# Nanobody variants against a Novosphingobium MPN domain-containing protein

The target was an MPN domain-containing protein from Novosphingobium, possibly just one domain of it.

Target sequence: MVLFLTGEGLFLAEDTHVGTRQSTCELPLRRTVRRAFDLDARRLVLAHNHPSGDPTPSADDIQSTRTFRQVMAALEFNLDDHFVVARGGIFSMSDNGLI

Starting nanobody sequence: QVQLVESGGALVQPGGSLRLSCAASGFNSRTLYERWYRQAPGKEREWVAGISADGSFISYEDSVEGRFTISRDDARNTVYLQMNSLKPEDTAVYYCTKLVFSYDTGEDYEYWGQGTQVTVSS

The two are predicted to dock like this:
């Protein structure tokens, strides 16, 4: 899931992506960038599920998120947070110092 | 060099209690969070509980919530799993894991212990 926001944090759109299965952490980066420009977004929020019930991100989840943030920052978008959603809870990467 | 060592696994009767320990040594890294997993014979490994480095985020799998407690002892660099009201379905090999950020490489790594056997049998 990608949430697109204005600079003030107002909702613009939500895109849902298939492939949030446990072993897939890839986002369609080119499509997401195009979408952000089309909406004139400034801020993004990511979220994905862990069907295992474990709300903590994998090392791959963290690395992919940091790379995505770097790309977005270079294009003058801000990645506000990435949430992992599971039965065990909701984990904020920003609140836990991962991004 | 880097090691995670689980201990405390035993044979217990239903309704009994055990405390598992996961001692860490040899790490030159920032701990991000620690977890317990378990694997019963013939089944896939499943997540049990997790705790962040500062203890502010704690989570449990539904079937153990209220019976198991994860905790940290920073002075001993050890994570515990206190298991109460044990049931036969809790029988498994229990593994601890530690996710760290390495100051040497700038990357995140996940380490696993070798496991400790818990058997709950009448």
């Amino acid at each position: 899931m990608v949430l697109f926001l204005t600079g003030e944090g107002l909702f613009l759109a939500e895109d849902t992506h298939v492939g949030t299965r446990q072993s897939t952490c890839e986002l369609p980066l080119r499509r997401t960038v195009r979408r952000a420009f089309d909406l004139d977004a400034r801020r993004l929020v990511l979220a994905h599920n862990h069907p295992s019930g474990d709300p903590t991100p994998s090392a791959d989840d963290i690395q992919s998120t940091r790379t995505f943030r770097q790309v977005m920052a270079a294009l003058e978008f801000n990645l506000d947070d990435h949430f992992v959603v599971a039965r065990g809870g909701i984990f904020s990467m920003s609140d836990n110092g991962l991004i | 060099q880097v090691q995670l060592v689980e201990s405390g696994g035993a044979l217990v009767q239903p309704g009994g209690s055990l405390r598992l320990s996961c001692a860490a040594s040899g790490f030159n890294s920032r701990t991000l969070y620690e977890r317990w997993y378990r694997q019963a014979p013939g089944k896939e490994r499943e997540w049990v509980a997790g705790i962040s480095a500062d203890g502010s985020f704690i989570s449990y799998e539904d079937s153990v919530e209220g019976r198991f407690t994860i905790s940290r002892d920073d002075a001993r660099n050890t994570v515990y799993l206190q298991m109460n009201s044990l049931k036969p379905e809790d029988t498994a090999v229990y593994y601890c894991t530690k996710l760290v950020f390495s100051y040497d490489t700038g990357e995140d790594y996940e380490y696993w212990g070798q496991g400790t056997q818990v058997t709950v049998s009448s």

The site on the target comprised the Ser52–Ser58 loop, a helix bearing Ala59, Ile62, Gln63 and Arg66, and a strand bearing Ile90 and Phe91, with its neighboring loops. Below, residues belong to the binder unless assigned to the target, and numbering is sequential rather than by an antibody scheme. All structures and binding effects, however plausible, were computed rather than measured.

## Step 1: Arg35Lys + Phe57Met

Arg35 in CDR1 formed a salt bridge with target Asp54 and a hydrogen bond with target Thr56. Phe57 in CDR2 lay against target Pro55, Ile90 and Phe91. With lysine and methionine in their places, the binder was predicted to bind less avidly than the starting design. No reliable pose emerged. Keeping charge and hydrophobicity was apparently insufficient, though either change could have been responsible.

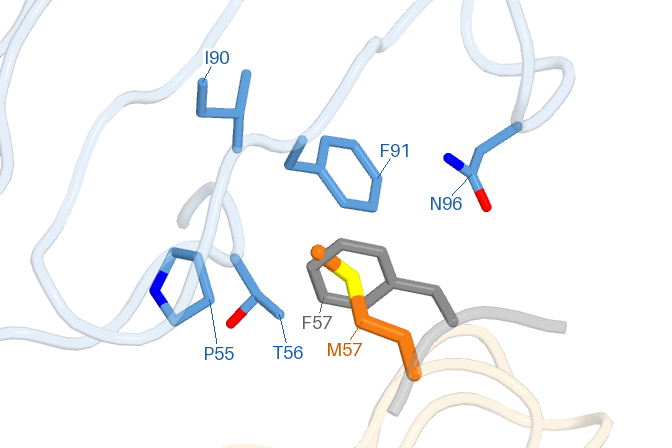
Phe57Met near target Pro55, Ile90 and Phe91, with the old side chain gray, the new one orange and target residues blue. Here and below, any dashes link polar atoms that lie close in one sampled model; the description keeps to bonds found in a majority of the models.

## Step 2: Arg35Tyr + Ser59Trp

Arg35 held target Asp54 and Thr56, while Ser59 in CDR2 touched target Pro55. The two aromatic replacements appeared highly detrimental to predicted binding. The complex could not be modelled confidently; lost charge and added bulk were both possible causes.

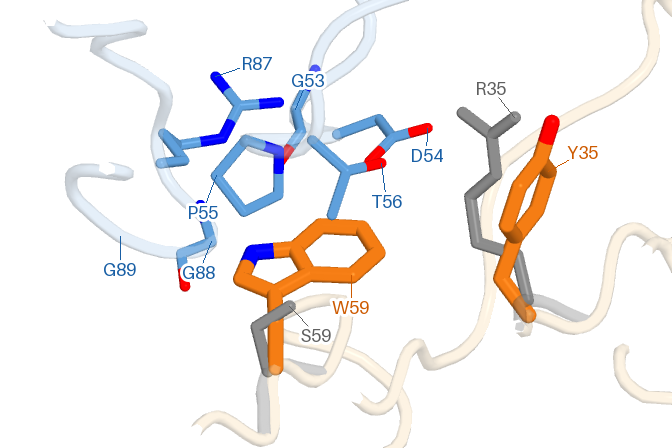
Arg35Tyr + Ser59Trp laid onto the earlier pose, near target Asp54, Pro55 and Thr56.

## Step 3: Ser59Ile + Asp108Asn

Ser59 touched target Pro55, and Asp108 in CDR3 met target Ala59 and Ile62 while pairing with target Arg66. Relative to the starting design, these changes made a poorer binder in the prediction. Without a dependable pose, contacts could not explain why, and the start remained the working design.

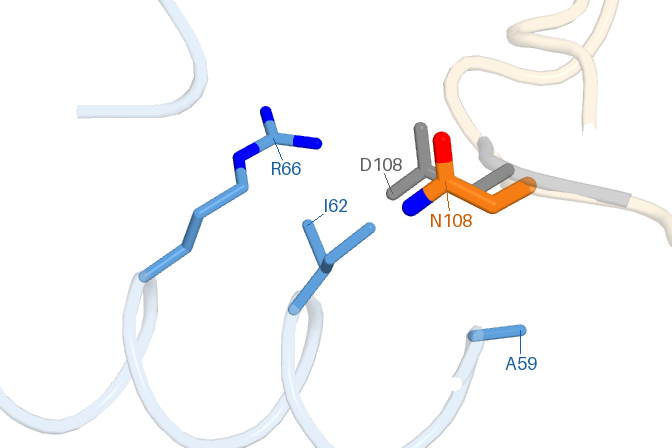
Asp108Asn near target Ala59, Ile62 and Arg66.

## Step 4: Tyr33Ile + Asp108Asn

Tyr33 in CDR1 contacted target Thr56, Pro57 and Phe91 and hydrogen-bonded to that proline's backbone. Asp108 supplied the salt bridge to target Arg66. As a result of the pair of changes, much predicted affinity was gained, and this became the working design.

Ile33 kept the packing without the hydrogen bond, and Asn108 touched only target Ala59. Arg35 now bonded to the backbone of target Pro57, and framework Trp47 to target Asp54. A smaller residue at 33 may have let Arg35 approach the loop, but neither change was tested alone.

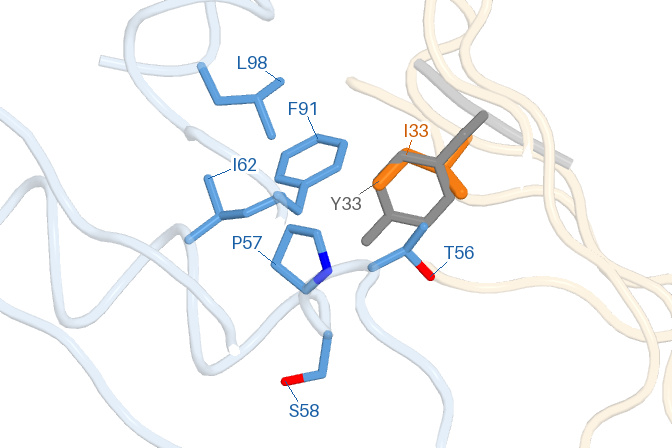
Tyr33Ile near target Thr56, Pro57 and Phe91.

## Step 5: Arg35Tyr

Arg35 now engaged target Asp54, Thr56 and Pro57. With tyrosine there, the binder was expected to bind far less avidly than the working design. No convincing pose was found. The acidic loop probably needed arginine's positive charge and multiple hydrogen-bond donors, which a phenol cannot replace.

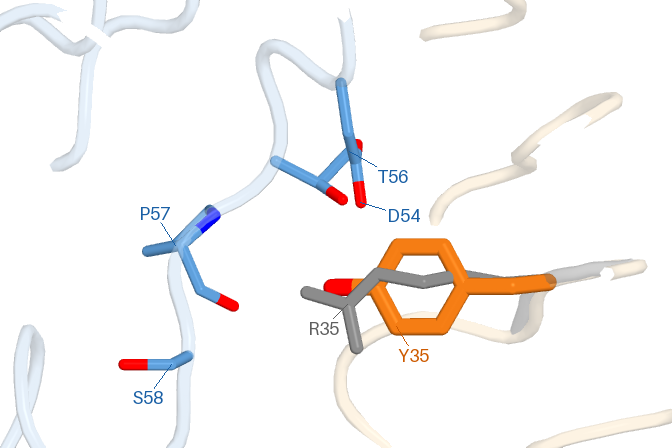
Arg35Tyr laid onto the earlier pose, near target Asp54, Thr56 and Pro57.

## Step 6: Arg35Gln + Leu99Val

Arg35 gripped the same loop, and Leu99 in CDR3 rested on target Ala59. Changing both appeared severely detrimental to computed binding and left the pose uncertain. Glutamine can donate hydrogen bonds but cannot form a salt bridge, so step 5 made the loss of arginine the likelier cause.

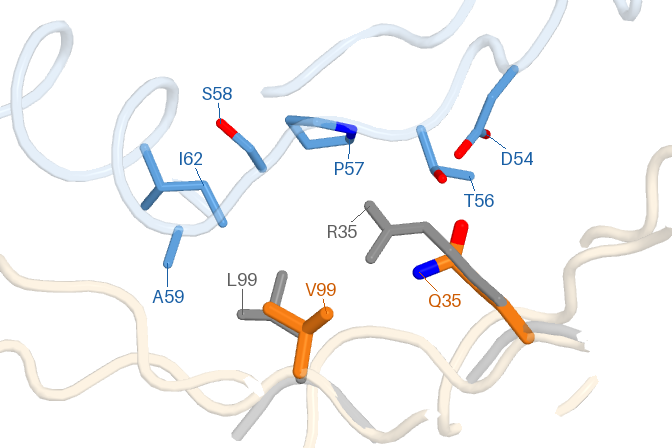
Arg35Gln + Leu99Val laid onto the earlier pose, near target Asp54, Thr56 and Ala59.

## Step 7: Leu32Tyr + Ile33Tyr

In CDR1, Leu32 touched target Leu98, and Ile33 touched target Thr56, Pro57 and Phe91. Relative to the working design, the two tyrosines made a poorer predicted binder.

Tyr32 added contact with target Ile62 and a hydrogen bond to target Arg66. Tyr33 regained its bond to the backbone of target Pro57, while Arg35 lost its own, suggesting that the two competed. Phe57 also lost a contact with target Thr56.

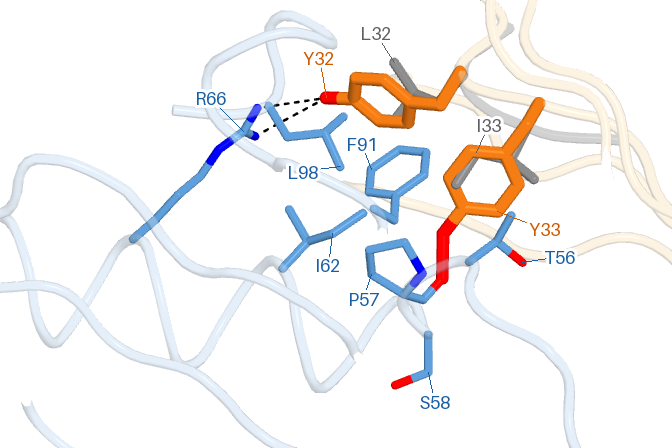
Leu32Tyr + Ile33Tyr near target Pro57, Ile62, Arg66 and Leu98.

## Step 8: Ser52Asn

Ser52 in the binder's CDR2 only grazed target Asn96. As a result of this change, predicted affinity was neither appreciably gained nor lost, and serine stayed. Asn52 hydrogen-bonded to target Asn96, but Tyr37 and Trp47 lost their bonds to target Asp54, and Ile33 left target Pro57. These effects may have cancelled out.

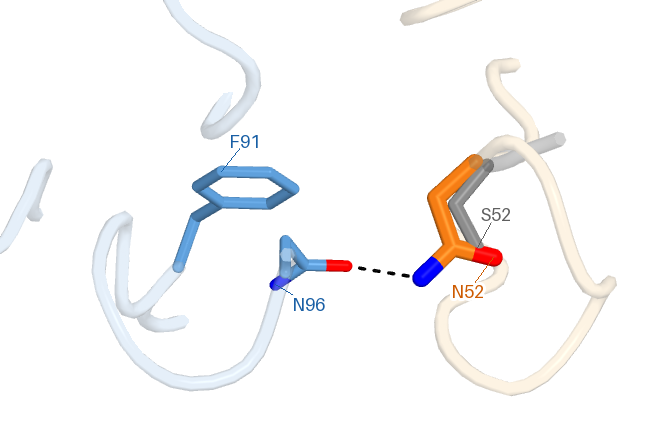
Ser52Asn near target Phe91 and Asn96.

## Step 9: Ser52Thr + Ser56Ile

Both CDR2 serines made marginal contact with target Asn96. With threonine and isoleucine, the binder was predicted to bind much as before, and neither was kept. Thr52 reached target Phe91 as Ile33 lost it, while Ile56 found no stable partner. Trp47 and Ser59 each lost a loop interaction, so the extra hydrophobic surface seemed to bring no net benefit.

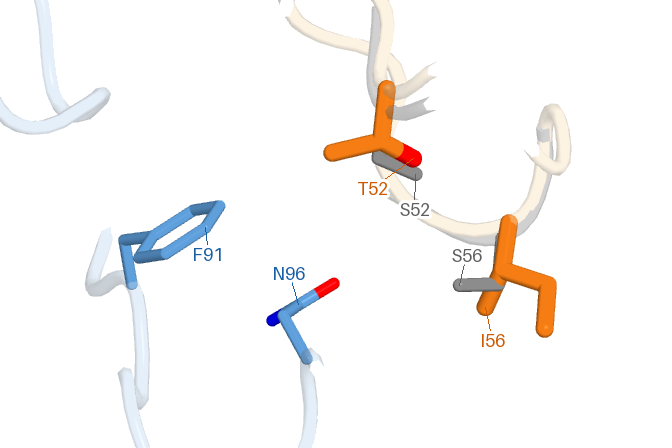
Ser52Thr + Ser56Ile near target Phe91 and Asn96.

## Step 10: Phe57Leu

Phe57 covered target Pro55, Thr56, Ile90 and Phe91. Leucine appeared strongly detrimental to modelled binding. No trustworthy pose resulted, but the size of the loss suggested that this patch needed a broad aromatic face, which suits proline and phenylalanine neighbors, and not merely a hydrophobic group.

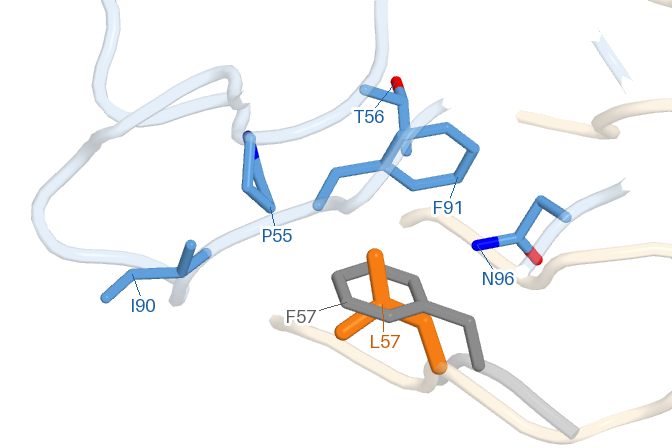
Phe57Leu near target Pro55, Thr56, Ile90 and Phe91.

## Step 11: Ile33Val

Ile33 sat against target Thr56, Pro57 and Phe91. Relative to the working design, valine made a roughly equivalent predicted binder, and isoleucine stayed. Val33 lost target Pro57 but kept the other two, with mixed gains and losses elsewhere. Either compact, branched side chain seemed adequate.

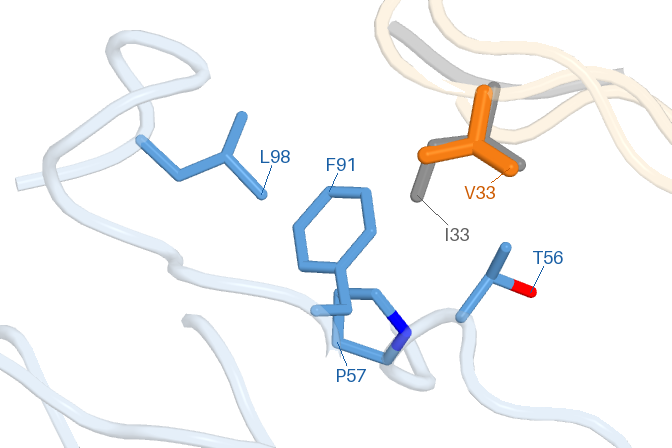
Ile33Val near target Thr56, Pro57 and Phe91.

## Step 12: Phe57Glu + Leu99Phe

Phe57 lay on the patch around target Pro55 and Phe91, and Leu99 on target Ala59. As a result of these changes, a great deal of predicted affinity was lost. The pose was unresolved. Placing a carboxylate on a nonpolar patch was probably costly, and bulk at 99 may have contributed.

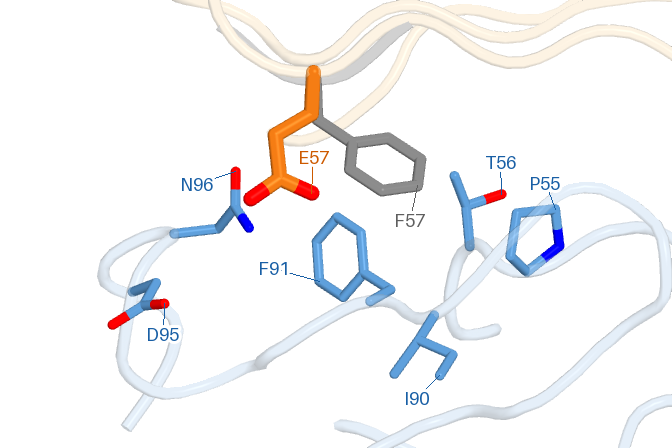
Phe57Glu laid onto the earlier pose, near target Pro55, Ile90 and Phe91.

## Step 13: Leu99Val

Leu99 touched target Ala59 on the helix. With valine as the only change, the binder was predicted to bind more avidly, and it became the working design.

Val99 kept that contact. Asn108 gained packing against target Ile62 and a backbone hydrogen bond with target Gln63, and Ser59 traded target Pro55 for a bond to the backbone of target Gly88. The shorter side chain may have let CDR3 settle against the helix. This also pointed to Arg35Gln as the liability in step 6.

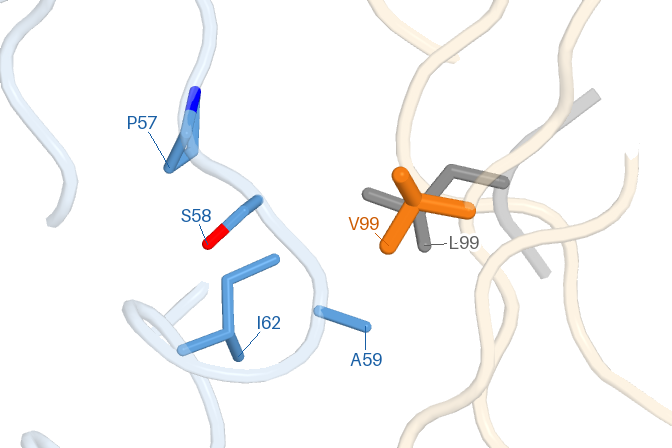
Leu99Val near target Ala59 and Ile62.

## Step 14: Ile33Lys + Asn108Asp

Ile33 contacted target Thr56, Pro57 and Phe91, while Asn108 lay along target Ala59, Ile62 and Gln63. The charged replacements appeared very detrimental to predicted binding and gave no reliable pose. Lysine in a largely nonpolar spot near Arg35 was a plausible cause, though it was not isolated.

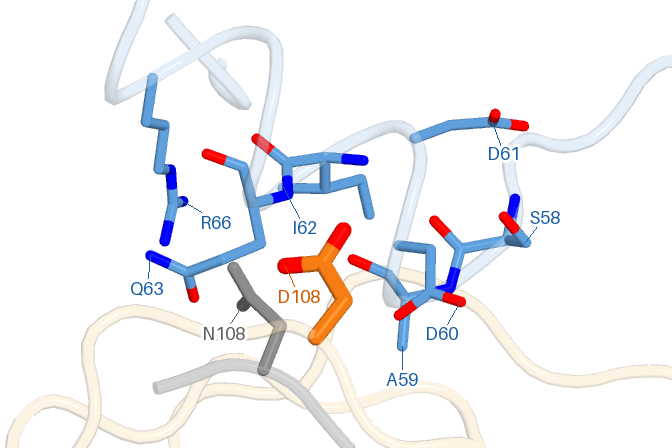
Asn108Asp laid onto the earlier pose, near target Ala59, Ile62, Gln63 and Arg66.

## Step 15: Ser56Arg + Val99Leu

Ser56 brushed target Asn96, and Val99 touched target Ala59. Relative to the working design, the pair made a poorer computed binder. Arg56 scarcely reached target Asp95. Leu99 added contacts with target Ser58 and Ile62, but Asn108 lost its backbone bond with target Gln63. This mirrored step 13 and implicated leucine, without clearing arginine.

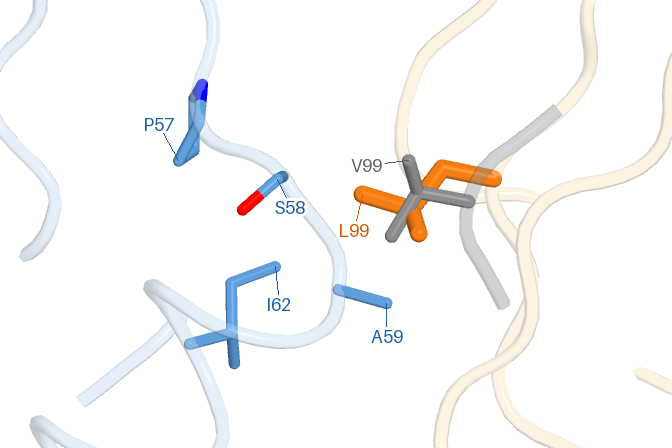
Val99Leu near target Ser58, Ala59 and Ile62.

## Step 16: Phe101Arg + Asn108Asp

Phe101 in CDR3 only skimmed target Arg66, and Asn108 met target Ala59, Ile62 and Gln63. As a result of these changes, predicted affinity was gained, and both were kept.

Asp108 retained those contacts and formed a salt bridge with target Arg66. Arg101 lay against that same arginine despite their like charges, and bonded to the backbone of target Leu98. Elsewhere, Arg30 bonded to the backbone of target Gly97, and Asp62 paired with target Arg87. Asp108 may have offset the repulsion between the arginines, but the changes' separate contributions were unknown.

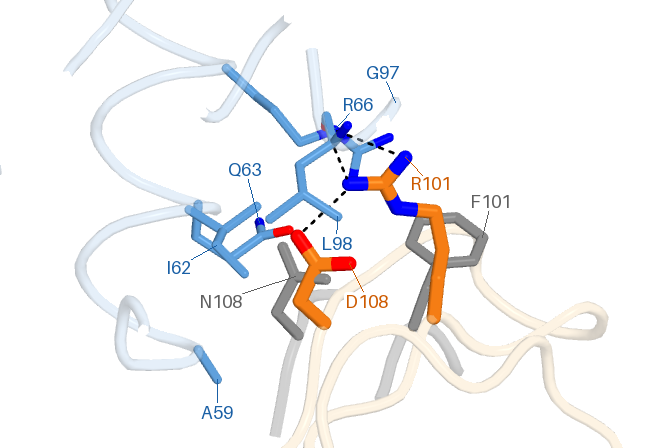
Phe101Arg + Asn108Asp near target Ile62, Gln63, Arg66 and Leu98.

## The resulting design

The best design came from step 16 and was predicted to bind far better than the start. It carried Tyr33Ile + Leu99Val + Phe101Arg, with position 108 back at aspartate.

Final sequence: QVQLVESGGALVQPGGSLRLSCAASGFNSRTLIERWYRQAPGKEREWVAGISADGSFISYEDSVEGRFTISRDDARNTVYLQMNSLKPEDTAVYYCTKVVRSYDTGEDYEYWGQGTQVTVSS

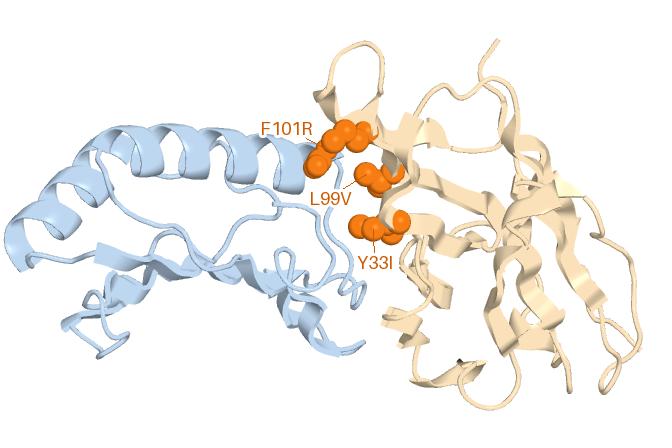
The whole final complex, with the target pale blue, the binder pale orange and side chains that differ from the start as orange spheres.

## What this target wants from a binder

The predictions favored two anchors: Arg35 against the loop around target Asp54, supported by framework Tyr37 and Trp47, and aromatic Phe57 over target Pro55 and Phe91. Beside these they favored compact hydrophobic residues, isoleucine or valine at 33 and valine at 99. Near target Arg66, they favored Arg101 and Asp108 together. Changes at binder positions 52 and 56 offered no clear gain.

The predictions argued against replacing either anchor, even with a similar residue, and against leucine at 99. Tyrosine or lysine at 33 and larger residues at 59 also looked unfavorable, though they were only compared alongside other changes. Extra contacts from a bigger side chain did not improve predicted binding when hydrogen bonds were lost elsewhere.